# Shaping a helical minibinder against ribosomal protein uS8

This site on bacterial small ribosomal subunit protein uS8 posed a mixed chemical problem. A helix and its neighbouring loops placed basic and polar side chains among exposed hydrophobic ones, so a binder had to cover nonpolar surface without stranding charges or hydrogen-bonding groups. The starting design was a 63-residue minibinder with two helices. All structures and changes in binding described here were computed, not measured.

Target sequence: MIIDPIGDLLTRVRNAYLSRKIEVKVPYSKIKEDISKILKKNKYISDFEVVDEGNNKKSILLKLNDVRVTKYIPTLTRISKPGQRIYVGARDIKKSRNGHGIYIISTPKGVITGYEARSLNVGGELLCEVY

Starting binder: GEEKEILEEIIEEGVDTYDYLLDLLIEMYEEGFDEEYERFYEVVERVFDDFLRVVLRRRRRLQ

Folding the sequences together gives this model.
């Protein structure tokens, strides 16, 4: 398996939720920050911040929902992988779980939800599904 | 109950161990141990998938 930073982010968030942690830190990348923004906007996490670790290294500290209160653990599924990329056209973007979740898509207009991509009439790489 | 608390501790420790192994696998890859990385990654993933399947099934029964 090839290194997959997006897959690693999703796995670490899932793992933290499964063990009822309230936060998790991952190495920084622009794509991870963009995905974190979408997760926060859609309330799959409470917040995130970029932390300077020194020595030209940064991390993303994701602040998770308290699952003891919410009683809900999100499912985060990697779709497009380094060994098998998946692309969709704007017209082919479907609703996640009949509208109860989101797709995250990398498009020429940025990393956005499937709903936003369909509204902007752009396609792209289907990165993951969250619900 | 006590059984529920023990299971949650097992899940937490298992997940923490998996995260630690993922960090080691990334280090192996970065240090140039590509073949060893690929072999161990598959083993680690399979074992943890099995672990989760067992413990999450039990968690549902105890709810």
């Amino acid at each position: 398996m090839i290194i997959d930073p997006i897959g690693d982010l999703l796995t670490r968030v899932r793992n933290a939720y499964l063990s009822r942690k309230i936060e998790v830190k991952v190495p920084y990348s622009k794509i991870k920050e963009d995905i974190s923004k979408i997760l926060k906007k859609n309330k799959y996490i409470s917040d995130f911040e970029v932390v300077d670790e020194g020595n030209n290294k940064k991390s993303i500290l994701l602040k998770l929902n308290d699952v003891r209160v919410t009683k809900y653990i999100p499912t985060l599924t990697r779709i497009s992988k380094p060994g098998q990329r998946i692309y969709v056209g704007a017209r082919d973007i479907k609703k996640s779980r009949n509208g109860h979740g989101i797709y995250i898509i990398s498009t020429p207009k940025g990393v956005i939800t499937g709903y936003e991509a369909r509204s902007l009439n752009v396609g792209g790489e289907l990165l993951c599904e969250v619900y | 109950g006590e059984e529920k608390e023990i299971l949650e501790e097992i899940i937490e420790e298992g997940v923490d161990t998996y995260d630690y192994l993922l960090d080691l696998l990334i280090e192996m890859y970065e240090e140039g141990f590509d073949e060893e990385y690929e072999r161990f990654y598959e083993v680690v993933e399979r074992v943890f998938d099995d672990f989760l399947r067992v413990v999450l099934r039990r968690r549902r029964r105890l709810q």

Target residues are marked as such, and all others belong to the binder. Each mutant was made from the current lead and compared with it.

## Around target N15, L18 and R20

The predicted effect of I11→L and R59→E on affinity was detrimental. I11, on the first helix, had grazed target L18, while R59, on the second, had hydrogen-bonded to that residue's backbone. Glutamate removed a positive charge near target R20 but could not donate that bond. The mutant had no reliable pose, and neither edit could be blamed alone.

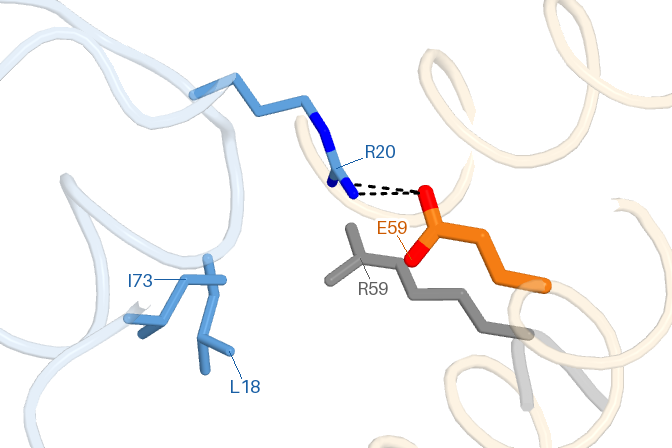
R59→E near target L18 and R20, with the old side chain gray, the new one orange and target residues blue. The close-ups each come from a single predicted structure, whose polar contacts are dashed; the text follows the consensus of the predictions, so the two can differ.

With F48→W and R59→I, the binder was predicted to bind far less tightly. F48, on the second helix, had lightly touched target R14 and N15. No dependable pose emerged, so crowding by tryptophan and loss of arginine's hydrogen bond were only possible explanations.

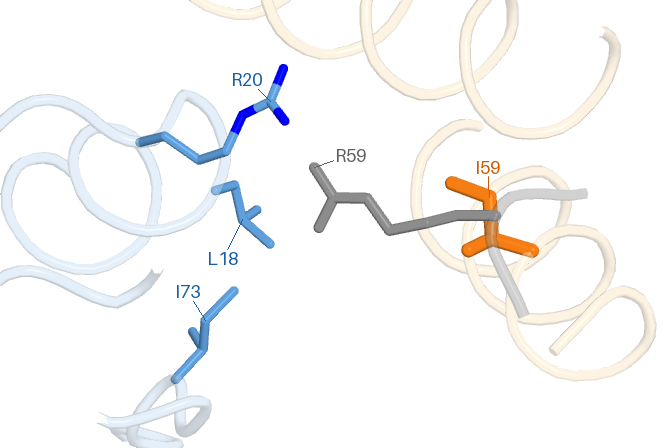
R59→I near target L18 and R20.

The D19→E mutant was expected to bind more weakly than the current lead. D19, on the first helix, had formed a salt bridge with target R12 and hydrogen bonds with target R12 and N15. The mutant could not be placed reliably. Since charge was conserved, the extra length was probably a poor fit.

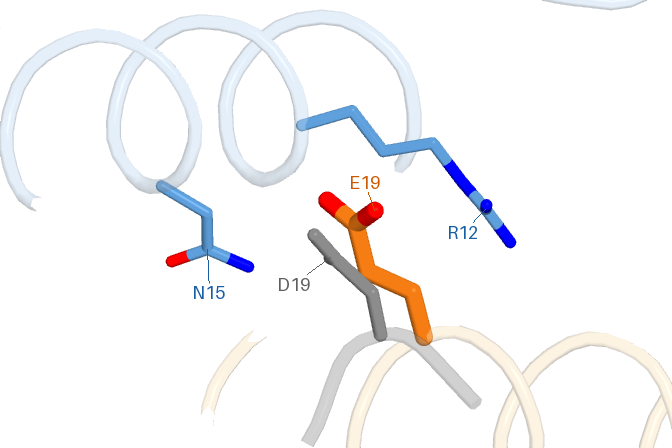
D19→E beside target R12 and N15.

The computed effect of I11→E was strongly detrimental. A light contact with target L18 gave way to an uncertain pose, suggesting that this position needed isoleucine's nonpolar shape more than its modest contact implied.

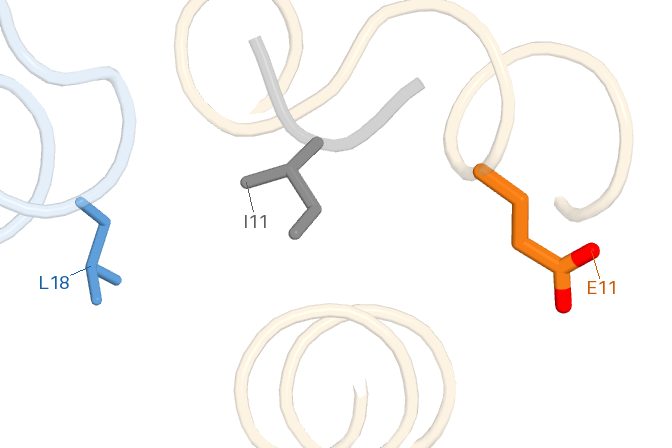
I11→E beside target L18, with the mutant laid onto the earlier pose.

With E8→D, modelled binding was about as tight as before, and the edit was not kept. The shorter acid on the first helix lost packing against target R20 but retained the salt bridge, which apparently sufficed.

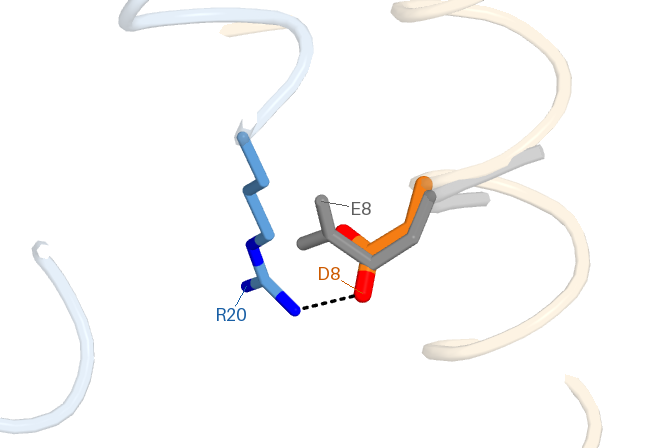
E8→D beside target R20.

The mutant combining E8→D and Y41→L was predicted to bind on par with the current lead, which stayed unchanged. D8 both packed and paired with target R20. On the second helix, leucine gave up tyrosine's contact with target M1, perhaps offset by new packing between V15 and target L18.

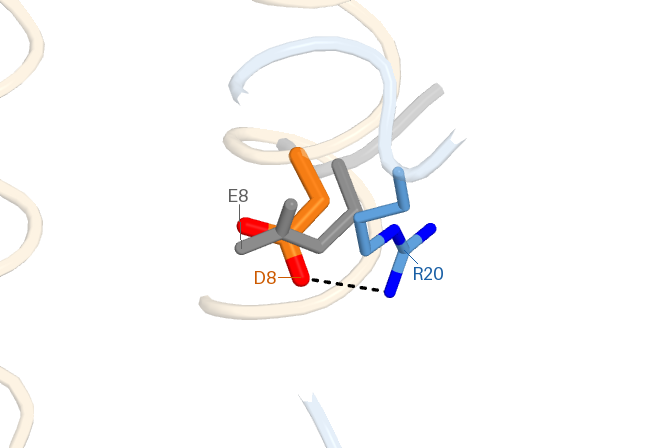
E8→D in the double mutant, beside target R20.

## Along the first helix

The predicted effect of E12→S was beneficial, and this mutant became the current lead. Glutamate had rested against target S19, whereas serine hydrogen-bonded to target K21, including through the backbone. The smaller residue may have let the helix settle closer: I11 now met target S19, and V15 met target K21. Meanwhile D19 traded its polar bonds to target R12 for packing, and Y18 lost contact with target N15.

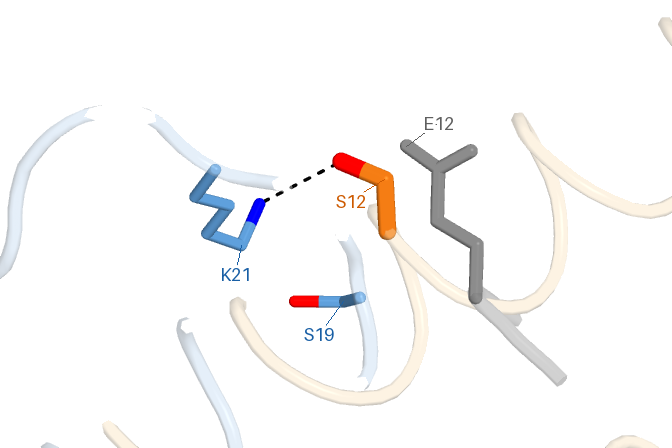
E12→S beside target S19 and K21.

With I11→T, the binder was expected to bind less tightly. Isoleucine had packed against target S19, and the threonine mutant lacked a trustworthy pose. Threonine kept the branching but was smaller and more polar, again suggesting a need for isoleucine's shape and hydrophobicity.

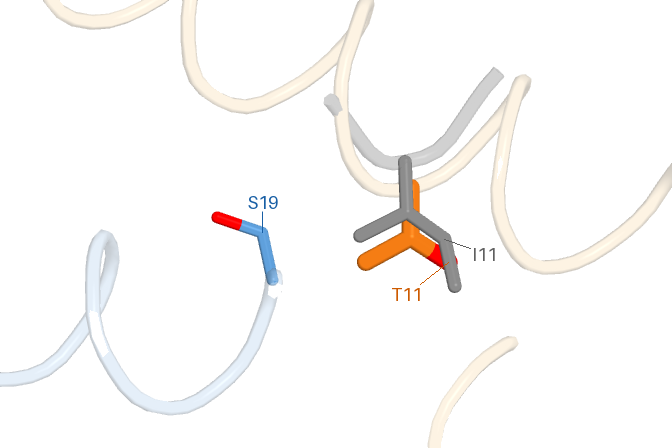
I11→T beside target S19.

The mutant carrying I11→K, L22→Y, I26→Y and E38→D was predicted to bind far more weakly. In the current lead, I11 met target S19, L22 lay against target R12, I26 brushed target I3 and nearby residues, and E38 bonded to the backbone of target M1. With no credible new pose, the added charge and aromatic bulk were both suspects.

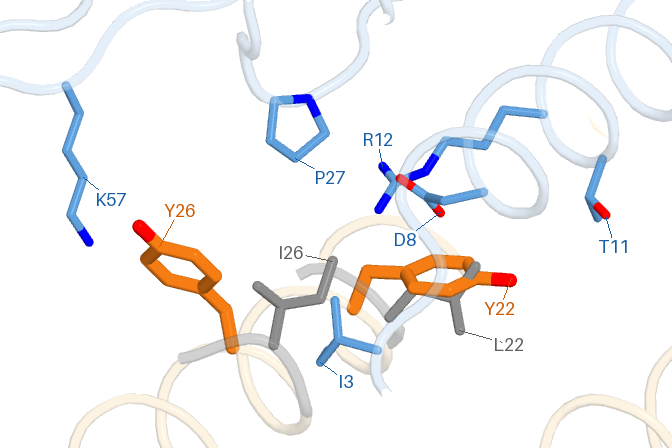
L22→Y and I26→Y near target I3, D8, R12 and P27, with the mutant laid onto the earlier pose.

The computed effect of Y18→H with D49→N was beneficial, and both were carried forward. Tyrosine's packing against target T11 gave way to a histidine hydrogen bond with target N15, whose amide suits a compact polar partner. On the second helix, N49 just reached target R14, where aspartate had made no lasting contact. The new bond was a plausible cause, but neither edit was tested alone.

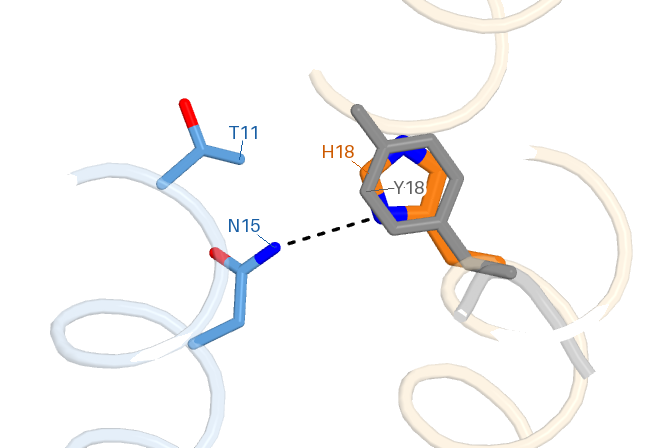
Y18→H beside target T11 and N15.

## The periphery and the surface facing target L18

With E31→N, D34→Y, E38→R and R58→L, the binder was predicted to bind more tightly, and all four entered the current lead. Positions 31, 34 and 58 had no persistent target contact before or after. R38 only grazed target M1, losing glutamate's packing and backbone hydrogen bond. The contacts did not explain the gain.

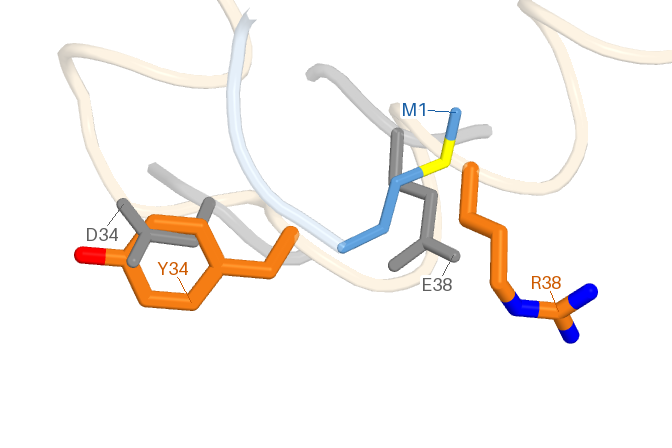
E38→R and D34→Y near target M1.

The R39→E and L52→Y mutant was expected to bind far more weakly. Position 39 stayed off the interface. L52, on the second helix, had packed against target L18; tyrosine kept that contact, reached target R14 and hydrogen-bonded to target N15. However, E8 lost its packing on target R20. The larger ring may have shifted the binder, though the charge reversal could also have contributed.

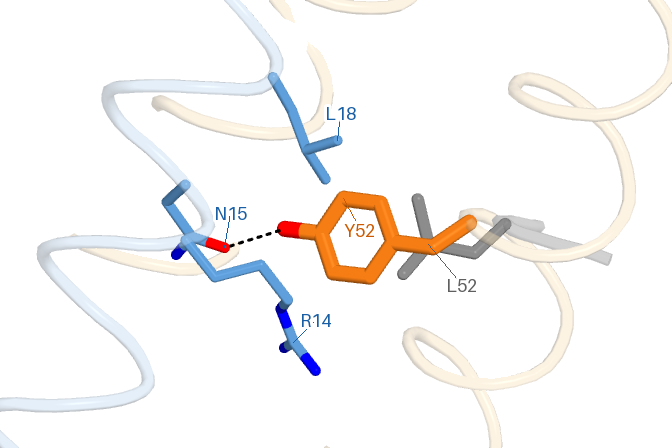
L52→Y among target R14, N15 and L18.

The modelled effect of V15→L with L52→Y was detrimental. Like valine, L15 packed against target N15, L18 and S19, while Y52 added hydrogen bonds to target R14 and N15. V55 reached target L18, but D19 lost a salt bridge to target R12 that had re-formed in the current lead. Extra bulk may have cost more than the new contacts returned.

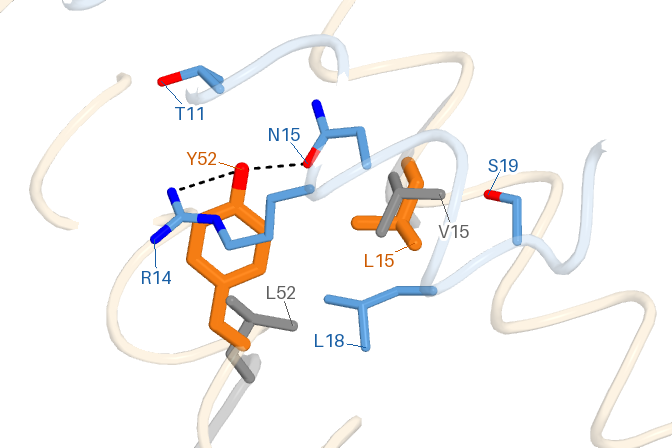
V15→L and L52→Y around target R14, N15, L18 and S19.

With V15→S, D19→H, R38→E and L52→E, predicted binding was far weaker. S15 hydrogen-bonded to target S19, E38 bonded to the backbone of target M1, and E52 paired with target R14. Yet positions 15 and 52 both stopped covering target L18, H19 lacked aspartate's salt bridge to target R12, and E8 lost packing on target R20. The polar gains probably failed to repay the lost hydrophobic cover, though no edit was isolated.

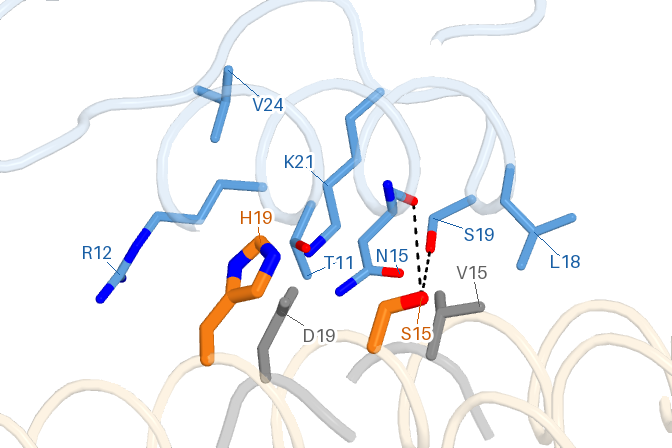
D19→H and V15→S near target R12, N15, L18 and S19.

The L25→A and V43→R mutant was predicted to bind more strongly and became the current lead. Neither position held a steady target contact before or after. Elsewhere, I11 regained packing on target S19 and S12 regained its bonds to target K21, contacts that had lapsed in the meantime, while D19 lost its polar links to target R12 and N15. The benefit was presumably indirect, perhaps through altered helix packing.

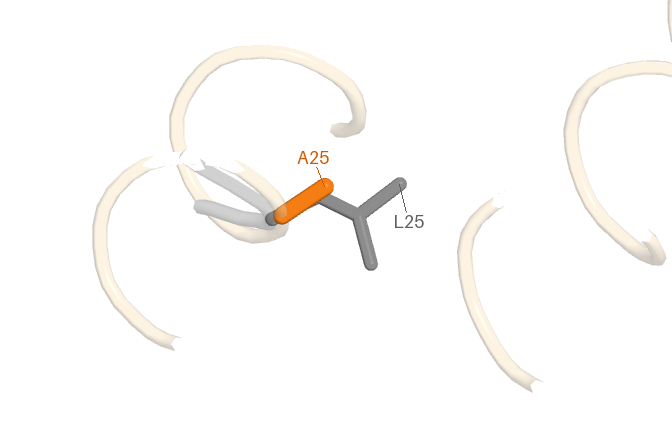
L25→A, with the old binder laid onto the new pose and no target residue near enough to draw.

## The target's N-terminal loop and adjoining helix

The predicted effect of Y29→V with Y41→M was strongly detrimental. V29 still touched target I3, but M41 left target M1, which Y34 now contacted. Since an earlier mutant had tolerated leucine at position 41, suspicion fell on the lost ring at position 29, although the background and substitution differed.

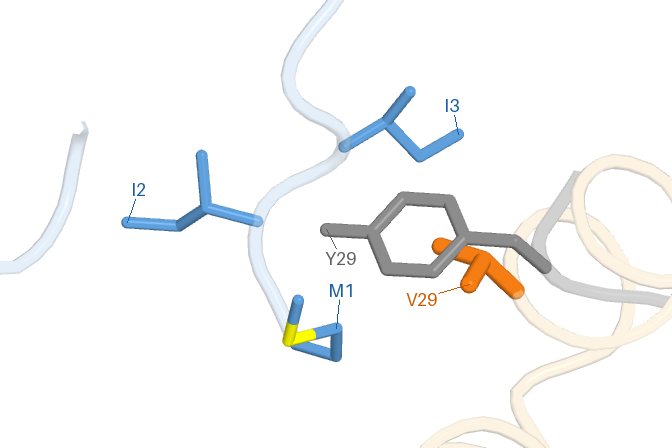
Y29→V beside target M1, I2 and I3.

With L22→I and F48→Y, the binder was computed to bind less tightly. I22 only skimmed target D8 and R12, where leucine had packed against the arginine. Y48 kept phenylalanine's packing on target N15 and added a hydrogen bond. E8 lost packing on target R20 and S12 lost its backbone bond with target K21, suggesting a shift along the interface.

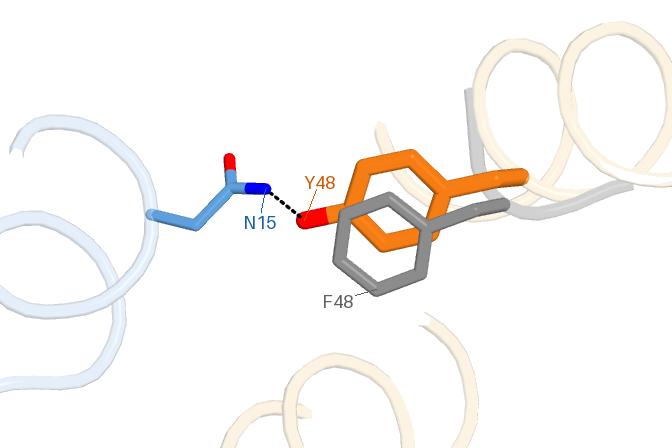
F48→Y beside target N15.

The H18→Q and I26→E mutant was expected to bind far more weakly. Glutamine preserved the hydrogen bond to target N15, while position 26 moved from target I3 to target P27 and Y41 lost target M1. New contacts, including a salt bridge between E30 and target K57, did not compensate. An acid among nonpolar residues was the likelier cause, but was not tested alone.

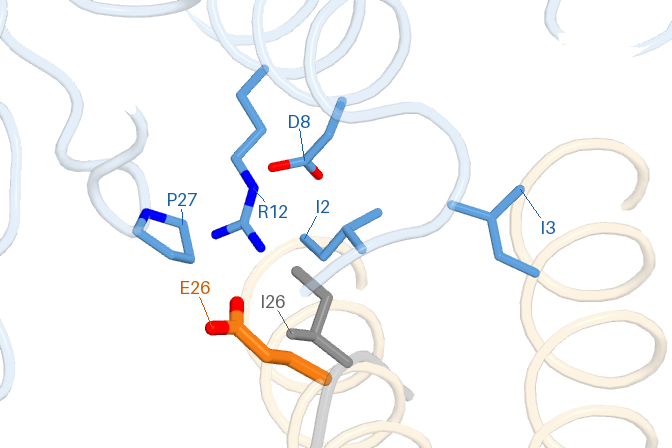
I26→E near target I3, D8, R12 and P27.

## The interface as a whole

The best design was the lead established by L25→A and V43→R, which also carried E12→S, Y18→H, E31→N, D34→Y, E38→R, D49→N and R58→L. It was predicted to bind far better than the start, with a confidently modelled interface.

Final binder: GEEKEILEEIISEGVDTHDYLLDLAIEMYENGFYEEYRRFYERVERVFNDFLRVVLRLRRRLQ

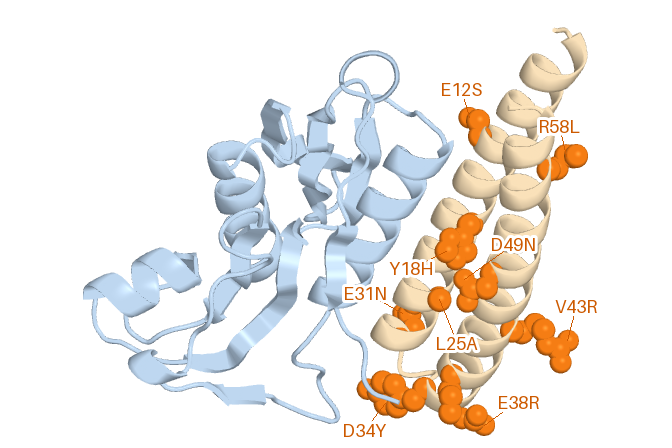
The final complex, with the target pale blue, the binder pale orange and side chains that differ from the start as orange spheres.

The predictions favored a binder with acids at positions 8, 16 and 23, facing target R20, K21 and R12 respectively, and either acid served at position 8. Small, polar S12 beside target K21 was the only gain traced to a single edit. The best design also offered hydrogen bonds from H18 to target N15 and from R59 to the backbone of target L18.

Between these polar contacts, the predictions favored closely fitted nonpolar side chains: I11, V15, L22 and F48 along the target helix, and I26 and Y29 over target I3. Y37, R38 and Y41 covered target M1. The models disfavored polar or charged residues at position 11 and a longer acid at 19. With less certainty, because the edits came in groups, they also disfavored added bulk at 15, 48 or 52, acids at 26 or 52, a smaller residue at 29 and replacement of R59. Extra hydrogen bonds tended not to improve predicted binding when they came with disturbed packing around the target helix.